# Design review: a nanobody against a chemotaxis protein

The starting design is a 124-residue nanobody that rests all three CDR loops against a chemotaxis protein, on a surface formed largely by loops and the end of a helix.

Starting nanobody: QVQLVESVGGLVQPGDSLRLSCAASGPRFNLYPVAWFRQVPGKEREFVSHIIFLGITNYADSVEGRFTISRDSAKRTVYLQMNTLAPEDTAAYYCAARLSADGDPDDTGLYDSWGQGTLVTVSS

Target: MPLPIVIADDSLLARKLLTKALPGGWDVEVTYAANGREALALYRDGKASVMFLDLTMPDMSGYQVLETLRHEDLNTFVIVVSADIQPQAQARVRELGAIAFVAKPVTSEALLPILKEYGLYA

Predicted starting complex, target first:
Amino acid sequence: MPLPIVIADDSLLARKLLTKALPGGWDVEVTYAANGREALALYRDGKASVMFLDLTMPDMSGYQVLETLRHEDLNTFVIVVSADIQPQAQARVRELGAIAFVAKPVTSEALLPILKEYGLYA
Amino acid sequence: QVQLVESVGGLVQPGDSLRLSCAASGPRFNLYPVAWFRQVPGKEREFVSHIIFLGITNYADSVEGRFTISRDSAKRTVYLQMNTLAPEDTAAYYCAARLSADGDPDDTGLYDSWGQGTLVTVSS
Repeated sequence: MPLPIVIADDSLLARKLLTKALPGGWDVEVTYAANGREALALYRDGKASVMFLDLTMPDMSGYQVLETLRHEDLNTFVIVVSADIQPQAQARVRELGAIAFVAKPVTSEALLPILKEYGLYA
Repeated sequence: QVQLVESVGGLVQPGDSLRLSCAASGPRFNLYPVAWFRQVPGKEREFVSHIIFLGITNYADSVEGRFTISRDSAKRTVYLQMNTLAPEDTAAYYCAARLSADGDPDDTGLYDSWGQGTLVTVSS
């Protein structure tokens, strides 16, 4: 059965680029979220075994999404995708429970080692 | 940290079956790879089986074909079904969890959380 994943980013282009960067042969079902509230709704609906999460979204930031997920048992593998490569940002998202941070622009080469480490890509 | 509790084991006869459960609580309870290990007094813990998030399983040669590991995410529980039990299967059984799937599943040092163990005795 395909693995349900969510791509959460308010930019349509960013969502398309990330979708194209997913490794070939990864059997997934992608659902998109344009904001943090949609991302959380999809998670609560069981559609986010993995969540690719942008930090900068209107209304509810990726940090706020992570804080909420942490209070709700964090039953999703969160991979943060961001242009903000500062070490403090990377440390903060990991402290909040993200399994990884990936700099934009995203490549399959950057994703594959992370997915293999957590048993998400065979 | 996820917390793990094994079911009560038991005393059984050779050829019998027994199912152990490992109940998980805490954050990320459905995400962790879970393994079963067993230990005979005076010996090192021995890998029995593991299951990772995608449902991929591996077994030690000594139990393959007789034991089955499975996960019920709704019940937050991992099971070890042990069939065709022999006296050599007598041990304390432990479930263990780790977040990463990297490395050899038999490396006990990779596991962050452990249950307290449950005794299974197969009469000789």

Residues are numbered sequentially along each chain, not by an antibody scheme. CDR1 runs along target residues D73 to F77, CDR2 lays F53 and L54 around target L120, and CDR3 meets target E117 and Y118. Framework residue R76 adds a salt bridge to target D73. All structures and binding changes here are computational predictions, with no laboratory measurement behind them. Each round modifies the incumbent, the best design so far.

## Round 1: positions 54 and 99

The substitutions are L to M at position 54, which touches target G119 and L120, and L to F at position 99, which touches target Y118. The variant is predicted to bind worse, so the starting design stays. Its placement is too uncertain to read contacts from, and neither substitution can be blamed alone.

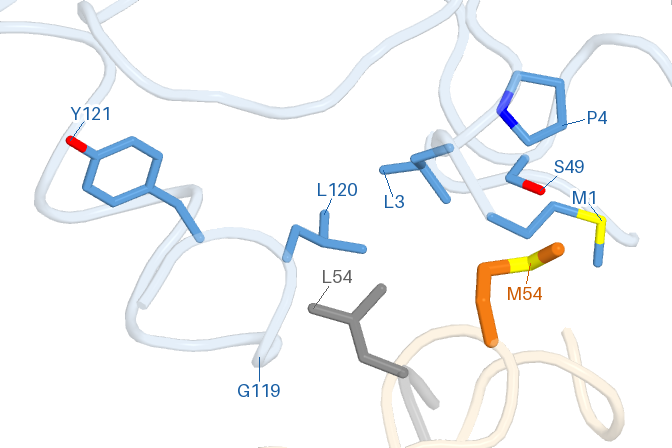
L to M at position 54 near target G119 and L120, with the old side chain gray, the new one orange and target residues blue. Here and below, any dashes link polar atoms that lie close in one sampled model; some don't hold up in repeat predictions, and the text doesn't count them.

## Round 2: positions 29 and 101

This round pairs F to Y at position 29 with A to I at position 101. F29 lies against target N75, while A101 touches target Y118 and shares a backbone hydrogen bond with target E117. Predicted binding is stronger, and both substitutions carry forward.

Y29 adds contact with target D73 and a backbone hydrogen bond to target N75. I101 keeps its backbone bond and now meets target G119, while binder S100 engages target E117 more fully. The larger side chains may seat both loops better, though their contributions are not separated.

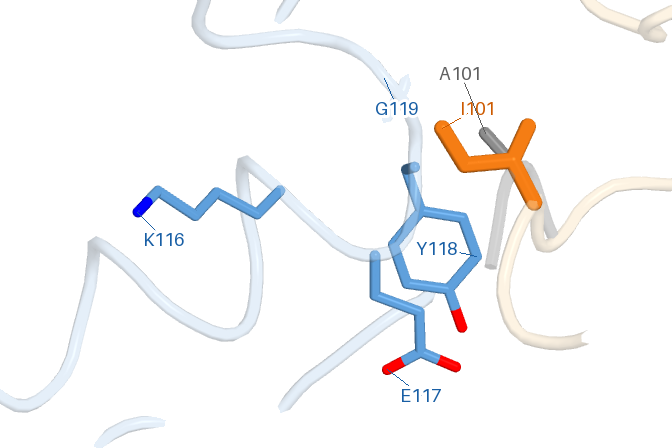
A to I at position 101, beside target K116 through G119.

## Round 3: position 54

The substitution is L to Q at position 54, where leucine rests on target G119 and L120. The modelled interface deteriorates sharply, and the incumbent stays. Glutamine only grazes those residues and target L3, although binder F53 gains contact with the latter. A polar amide probably suits this greasy patch poorly.

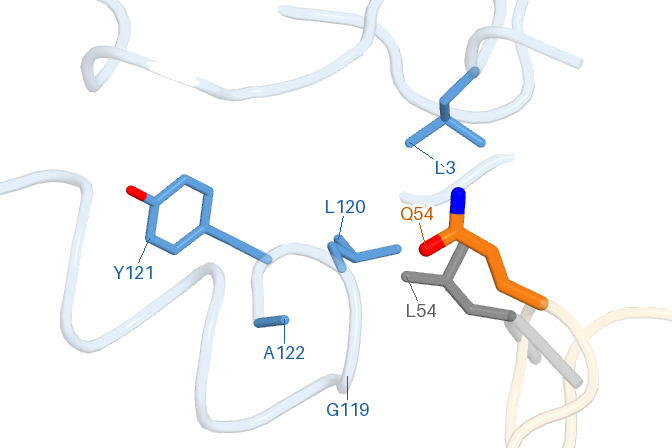
L to Q at position 54, with target L3, G119 and L120.

## Round 4: position 99

L to V at position 99 alters a side chain that leans on target Y118. Predicted binding is much weaker, and leucine is retained. The variant has no reliable placement. Valine is also hydrophobic, but shorter and branched nearer the backbone, so leucine's reach and shape likely matter.

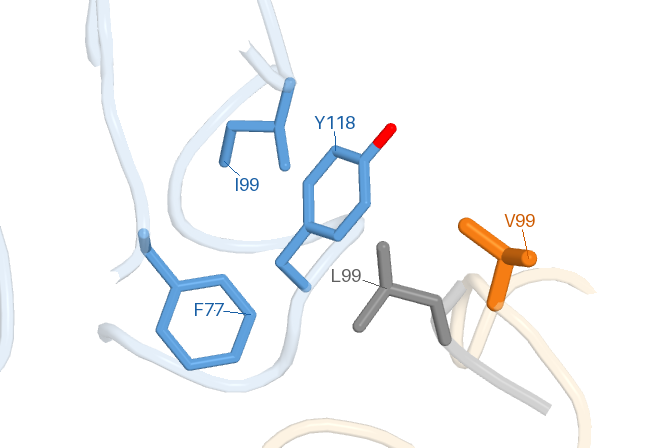
L to V at binder position 99, with target F77, I99 and Y118.

## Round 5: position 52

I to T at position 52 replaces a residue that just brushes target G119. The variant is predicted to bind better and becomes the incumbent. Threonine makes no consistent contact with the target, so the contacts do not explain the gain.

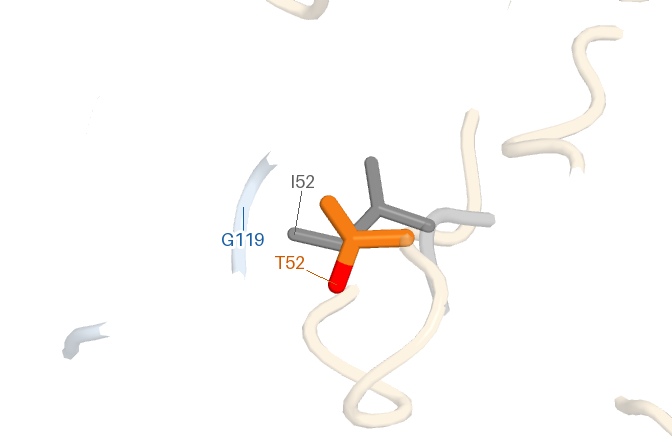
I to T at position 52, near target G119.

## Round 6: positions 31 and 102

L to P at position 31 comes with D to S at position 102. L31 contacts target N75, T76 and F77, and D102 sits against the similarly charged target E117. The modelled interface deteriorates greatly, and neither substitution is kept.

Proline holds none of leucine's contacts, serine scarcely reaches target E117, and binder Y29 loses its backbone bond to target N75. Proline may distort CDR1 as well as remove packing, but serine could share the blame.

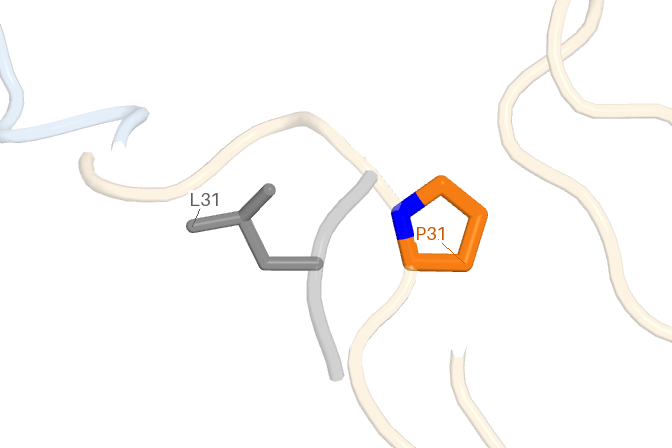
L to P at position 31, with the old binder overlaid on the new pose and no target residue near enough to draw.

## Round 7: positions 28 and 102

The substitutions are R to K at position 28 and D to R at position 102. R28 hydrogen-bonds to the backbones of target D73 and G97 and touches target L74 and G97, while D102 abuts target E117. The modelled interface improves, and both are adopted.

K28 reproduces arginine's contacts, and R102 forms a salt bridge with target E117. Replacing repulsion with attraction is a plausible reason, which this paired change cannot establish.

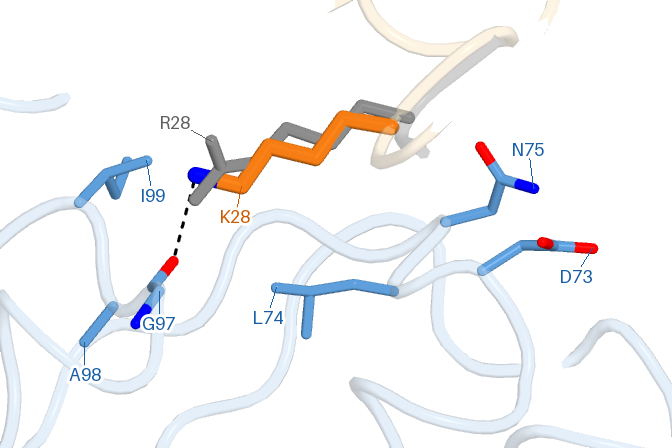
R to K at position 28, with target D73, L74 and G97.

## Round 8: positions 29 and 54

Y to F at position 29 accompanies L to G at position 54. Y29 touches target D73 and N75, hydrogen-bonding to the latter, and L54 now contacts target L3, G119 and L120. The variant is predicted to bind far worse and is dropped. No dependable pose emerges. Losing the tyrosine hydroxyl, the leucine side chain or both could be responsible.

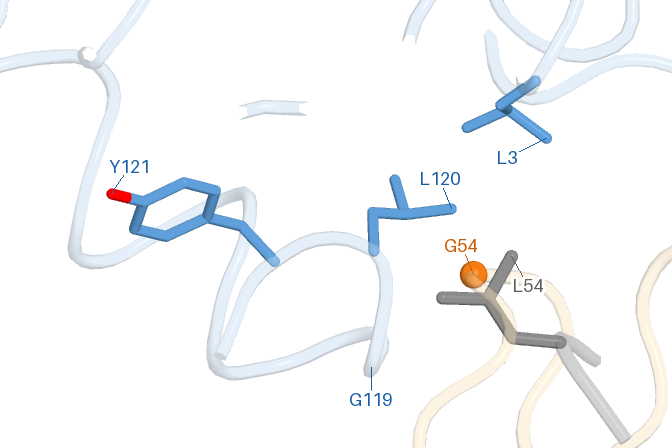
L to G at position 54, with target L3, G119 and L120.

## Round 9: position 29

Y to R at position 29 exchanges the ring lying against target D73 and N75 for a flexible, charged chain. Predicted binding is far weaker, so tyrosine stays. Arginine gains a salt bridge to target D73 and keeps the backbone bond to target N75, but loses the packing and the other hydrogen bond there. That close fit appears to be worth more than a charge pair.

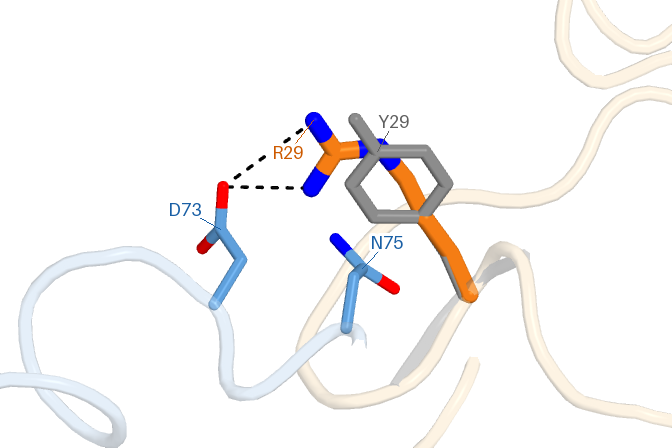
Y to R at position 29, beside target D73 and N75.

## Round 10: positions 29 and 101

Y to F at position 29 and I to A at position 101 restore two starting residues. Y29 engages target D73 and N75, while I101 bonds to the backbone of target E117 and touches target G119. The modelled interface deteriorates severely, leaving the incumbent in place. The pose is too uncertain to interpret, but the result agrees with round 2, again without separating the two positions.

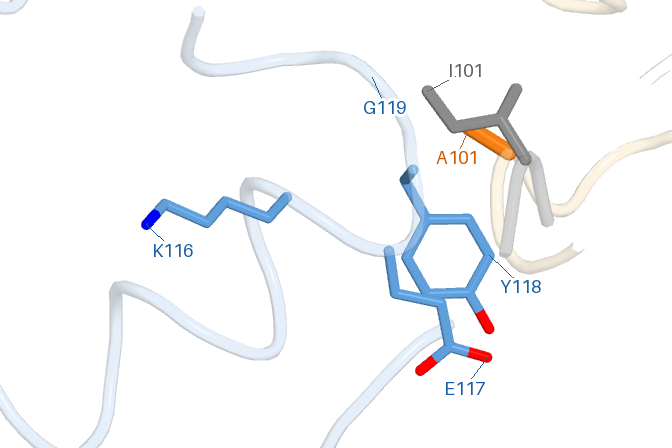
I to A at position 101, beside target K116 through G119.

## Round 11: positions 29 and 54

This round combines Y to R at position 29, facing target D73 and N75, with L to A at position 54, facing target L3, G119 and L120. The pair is predicted to bind much worse and is discarded.

R29 only skims target N75, and binder K28 loses its hold on target G97. A54 still touches target L120, and both A54 and binder T52 hydrogen-bond to the backbone of target G119. These new bonds apparently cannot offset the contacts lost in both loops.

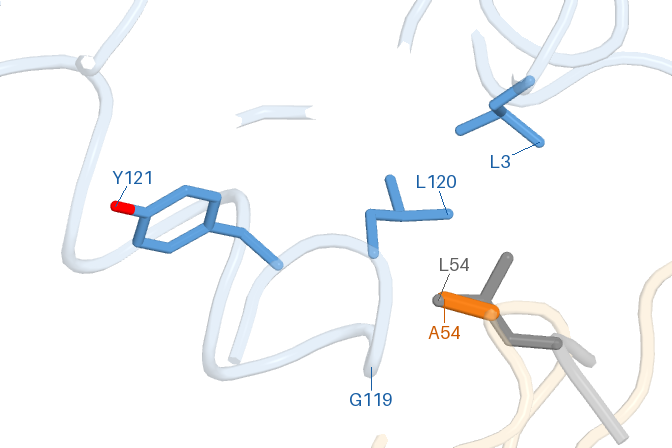
L to A at position 54, with target L3, G119 and L120.

## Round 12: position 28

K to R at position 28 revisits the residue contacting target D73, L74 and G97. Predicted binding is essentially unchanged, and lysine remains. Arginine keeps both hydrogen bonds to the target backbone, with less packing against target G97. Either long, basic residue seems to serve, which suggests that position 102 drove the gain in round 7.

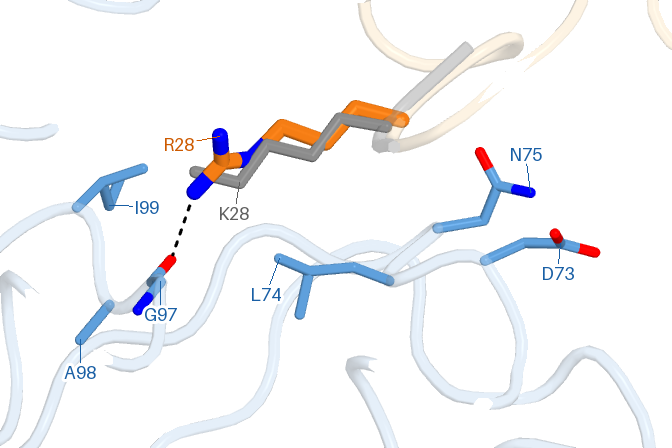
K to R at position 28, with target D73, L74 and G97.

## Round 13: positions 29 and 101

Y to T at position 29 is joined by I to L at position 101. Tyrosine meets target D73 and N75, and isoleucine meets target E117 and G119. Predicted binding is much weaker, and the incumbent holds.

T29 retains only the backbone bond to target N75. L101 keeps its backbone bond but shifts from target G119 onto target E117 and Y118. Loss of the ring would fit round 9, although the shift may also cost something.

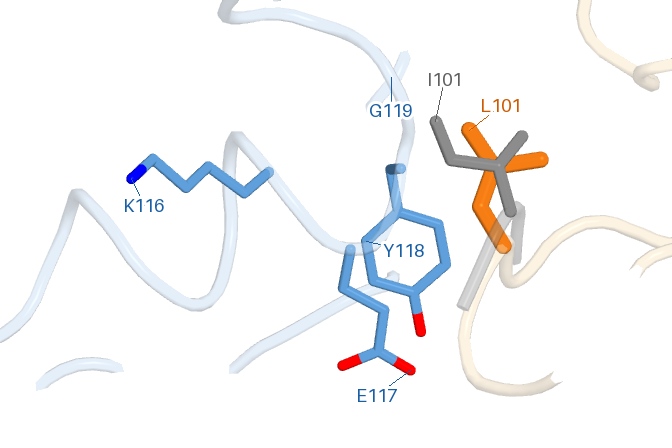
I to L at position 101, beside target K116 through G119.

## Round 14: position 102

R to K at position 102 changes the salt-bridge partner of target E117. The variant is predicted to bind about equally well, so arginine stays. Lysine touches the same glutamate without forming the bridge, implying that the bridge itself is dispensable.

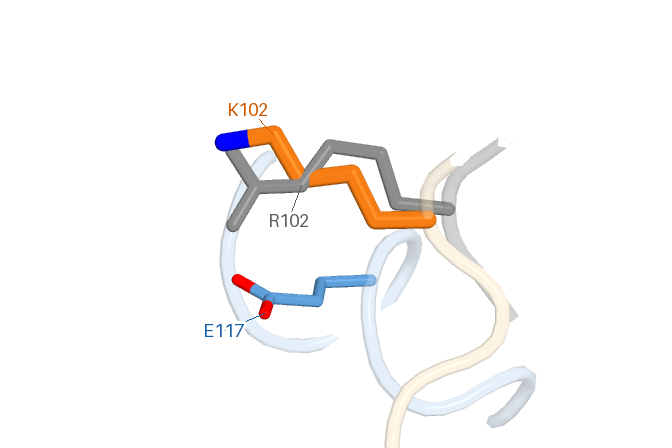
R to K at position 102, next to target E117.

## Round 15: positions 33 and 102

The substitutions are P to A at position 33, which has no lasting target contact, and R to D at position 102, which pairs with target E117. The modelled interface improves, and both are kept.

A33 also stays clear of the target, D102 again puts like charges together, and binder F53 gains contact with target L3. The substituted residues' contacts do not explain the gain. Removing proline might let the loops settle differently, but neither change is tested alone.

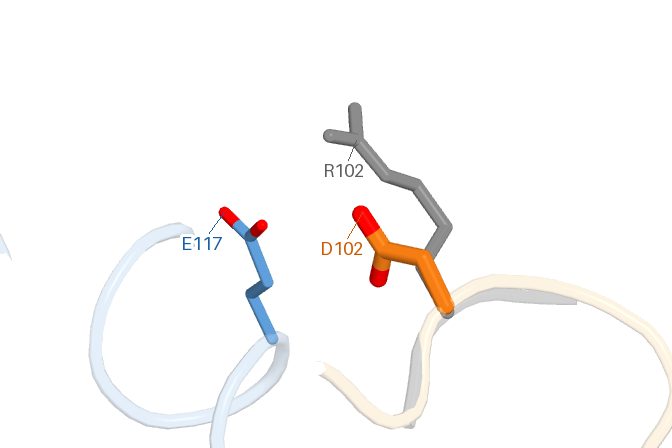
R to D at position 102, next to target E117.

## The best design

The round 15 design is the best overall, with a confidently modelled interface and far stronger predicted binding than the start. It differs from the start at K28, Y29, A33, T52 and I101.

Final nanobody: QVQLVESVGGLVQPGDSLRLSCAASGPKYNLYAVAWFRQVPGKEREFVSHITFLGITNYADSVEGRFTISRDSAKRTVYLQMNTLAPEDTAAYYCAARLSIDGDPDDTGLYDSWGQGTLVTVSS

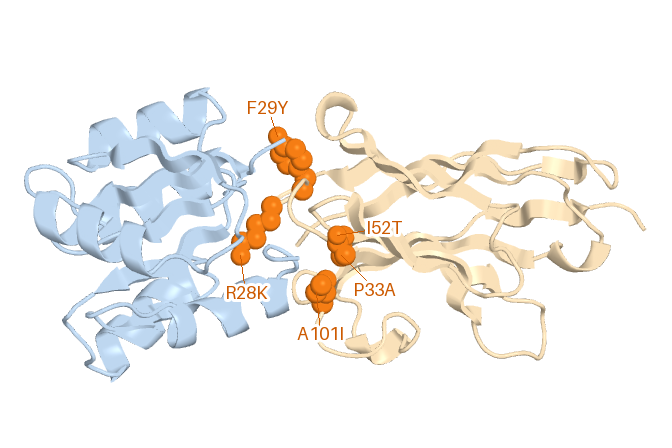
The final complex, with the target pale blue, the binder pale orange and side chains that differ from the start as orange spheres.

## What this target wants

In CDR1, the predictions favor tyrosine at position 29 against target D73 and N75, beside either lysine or arginine at 28. Binder N30 and L31 continue the contact along target N75 to F77. In CDR2, they favor leucine at 54 on the hydrophobic patch around target L3 and L120, alongside binder F53, which is never varied. In CDR3, they favor leucine at 99 against target F77 and Y118, and a backbone bond from position 101 to target E117. Isoleucine at 101 is supported only together with Y29.

Position 102 accommodates either charge. Threonine at 52 is favored without steady target contact, as is alanine at 33 when paired with D102.

The clearest things to avoid are polar glutamine at 54, shorter valine at 99 and arginine at 29, with proline at 31 also suspect. Overall, the predictions favor well-fitted hydrophobic and aromatic side chains around backbone hydrogen bonds more consistently than added salt bridges.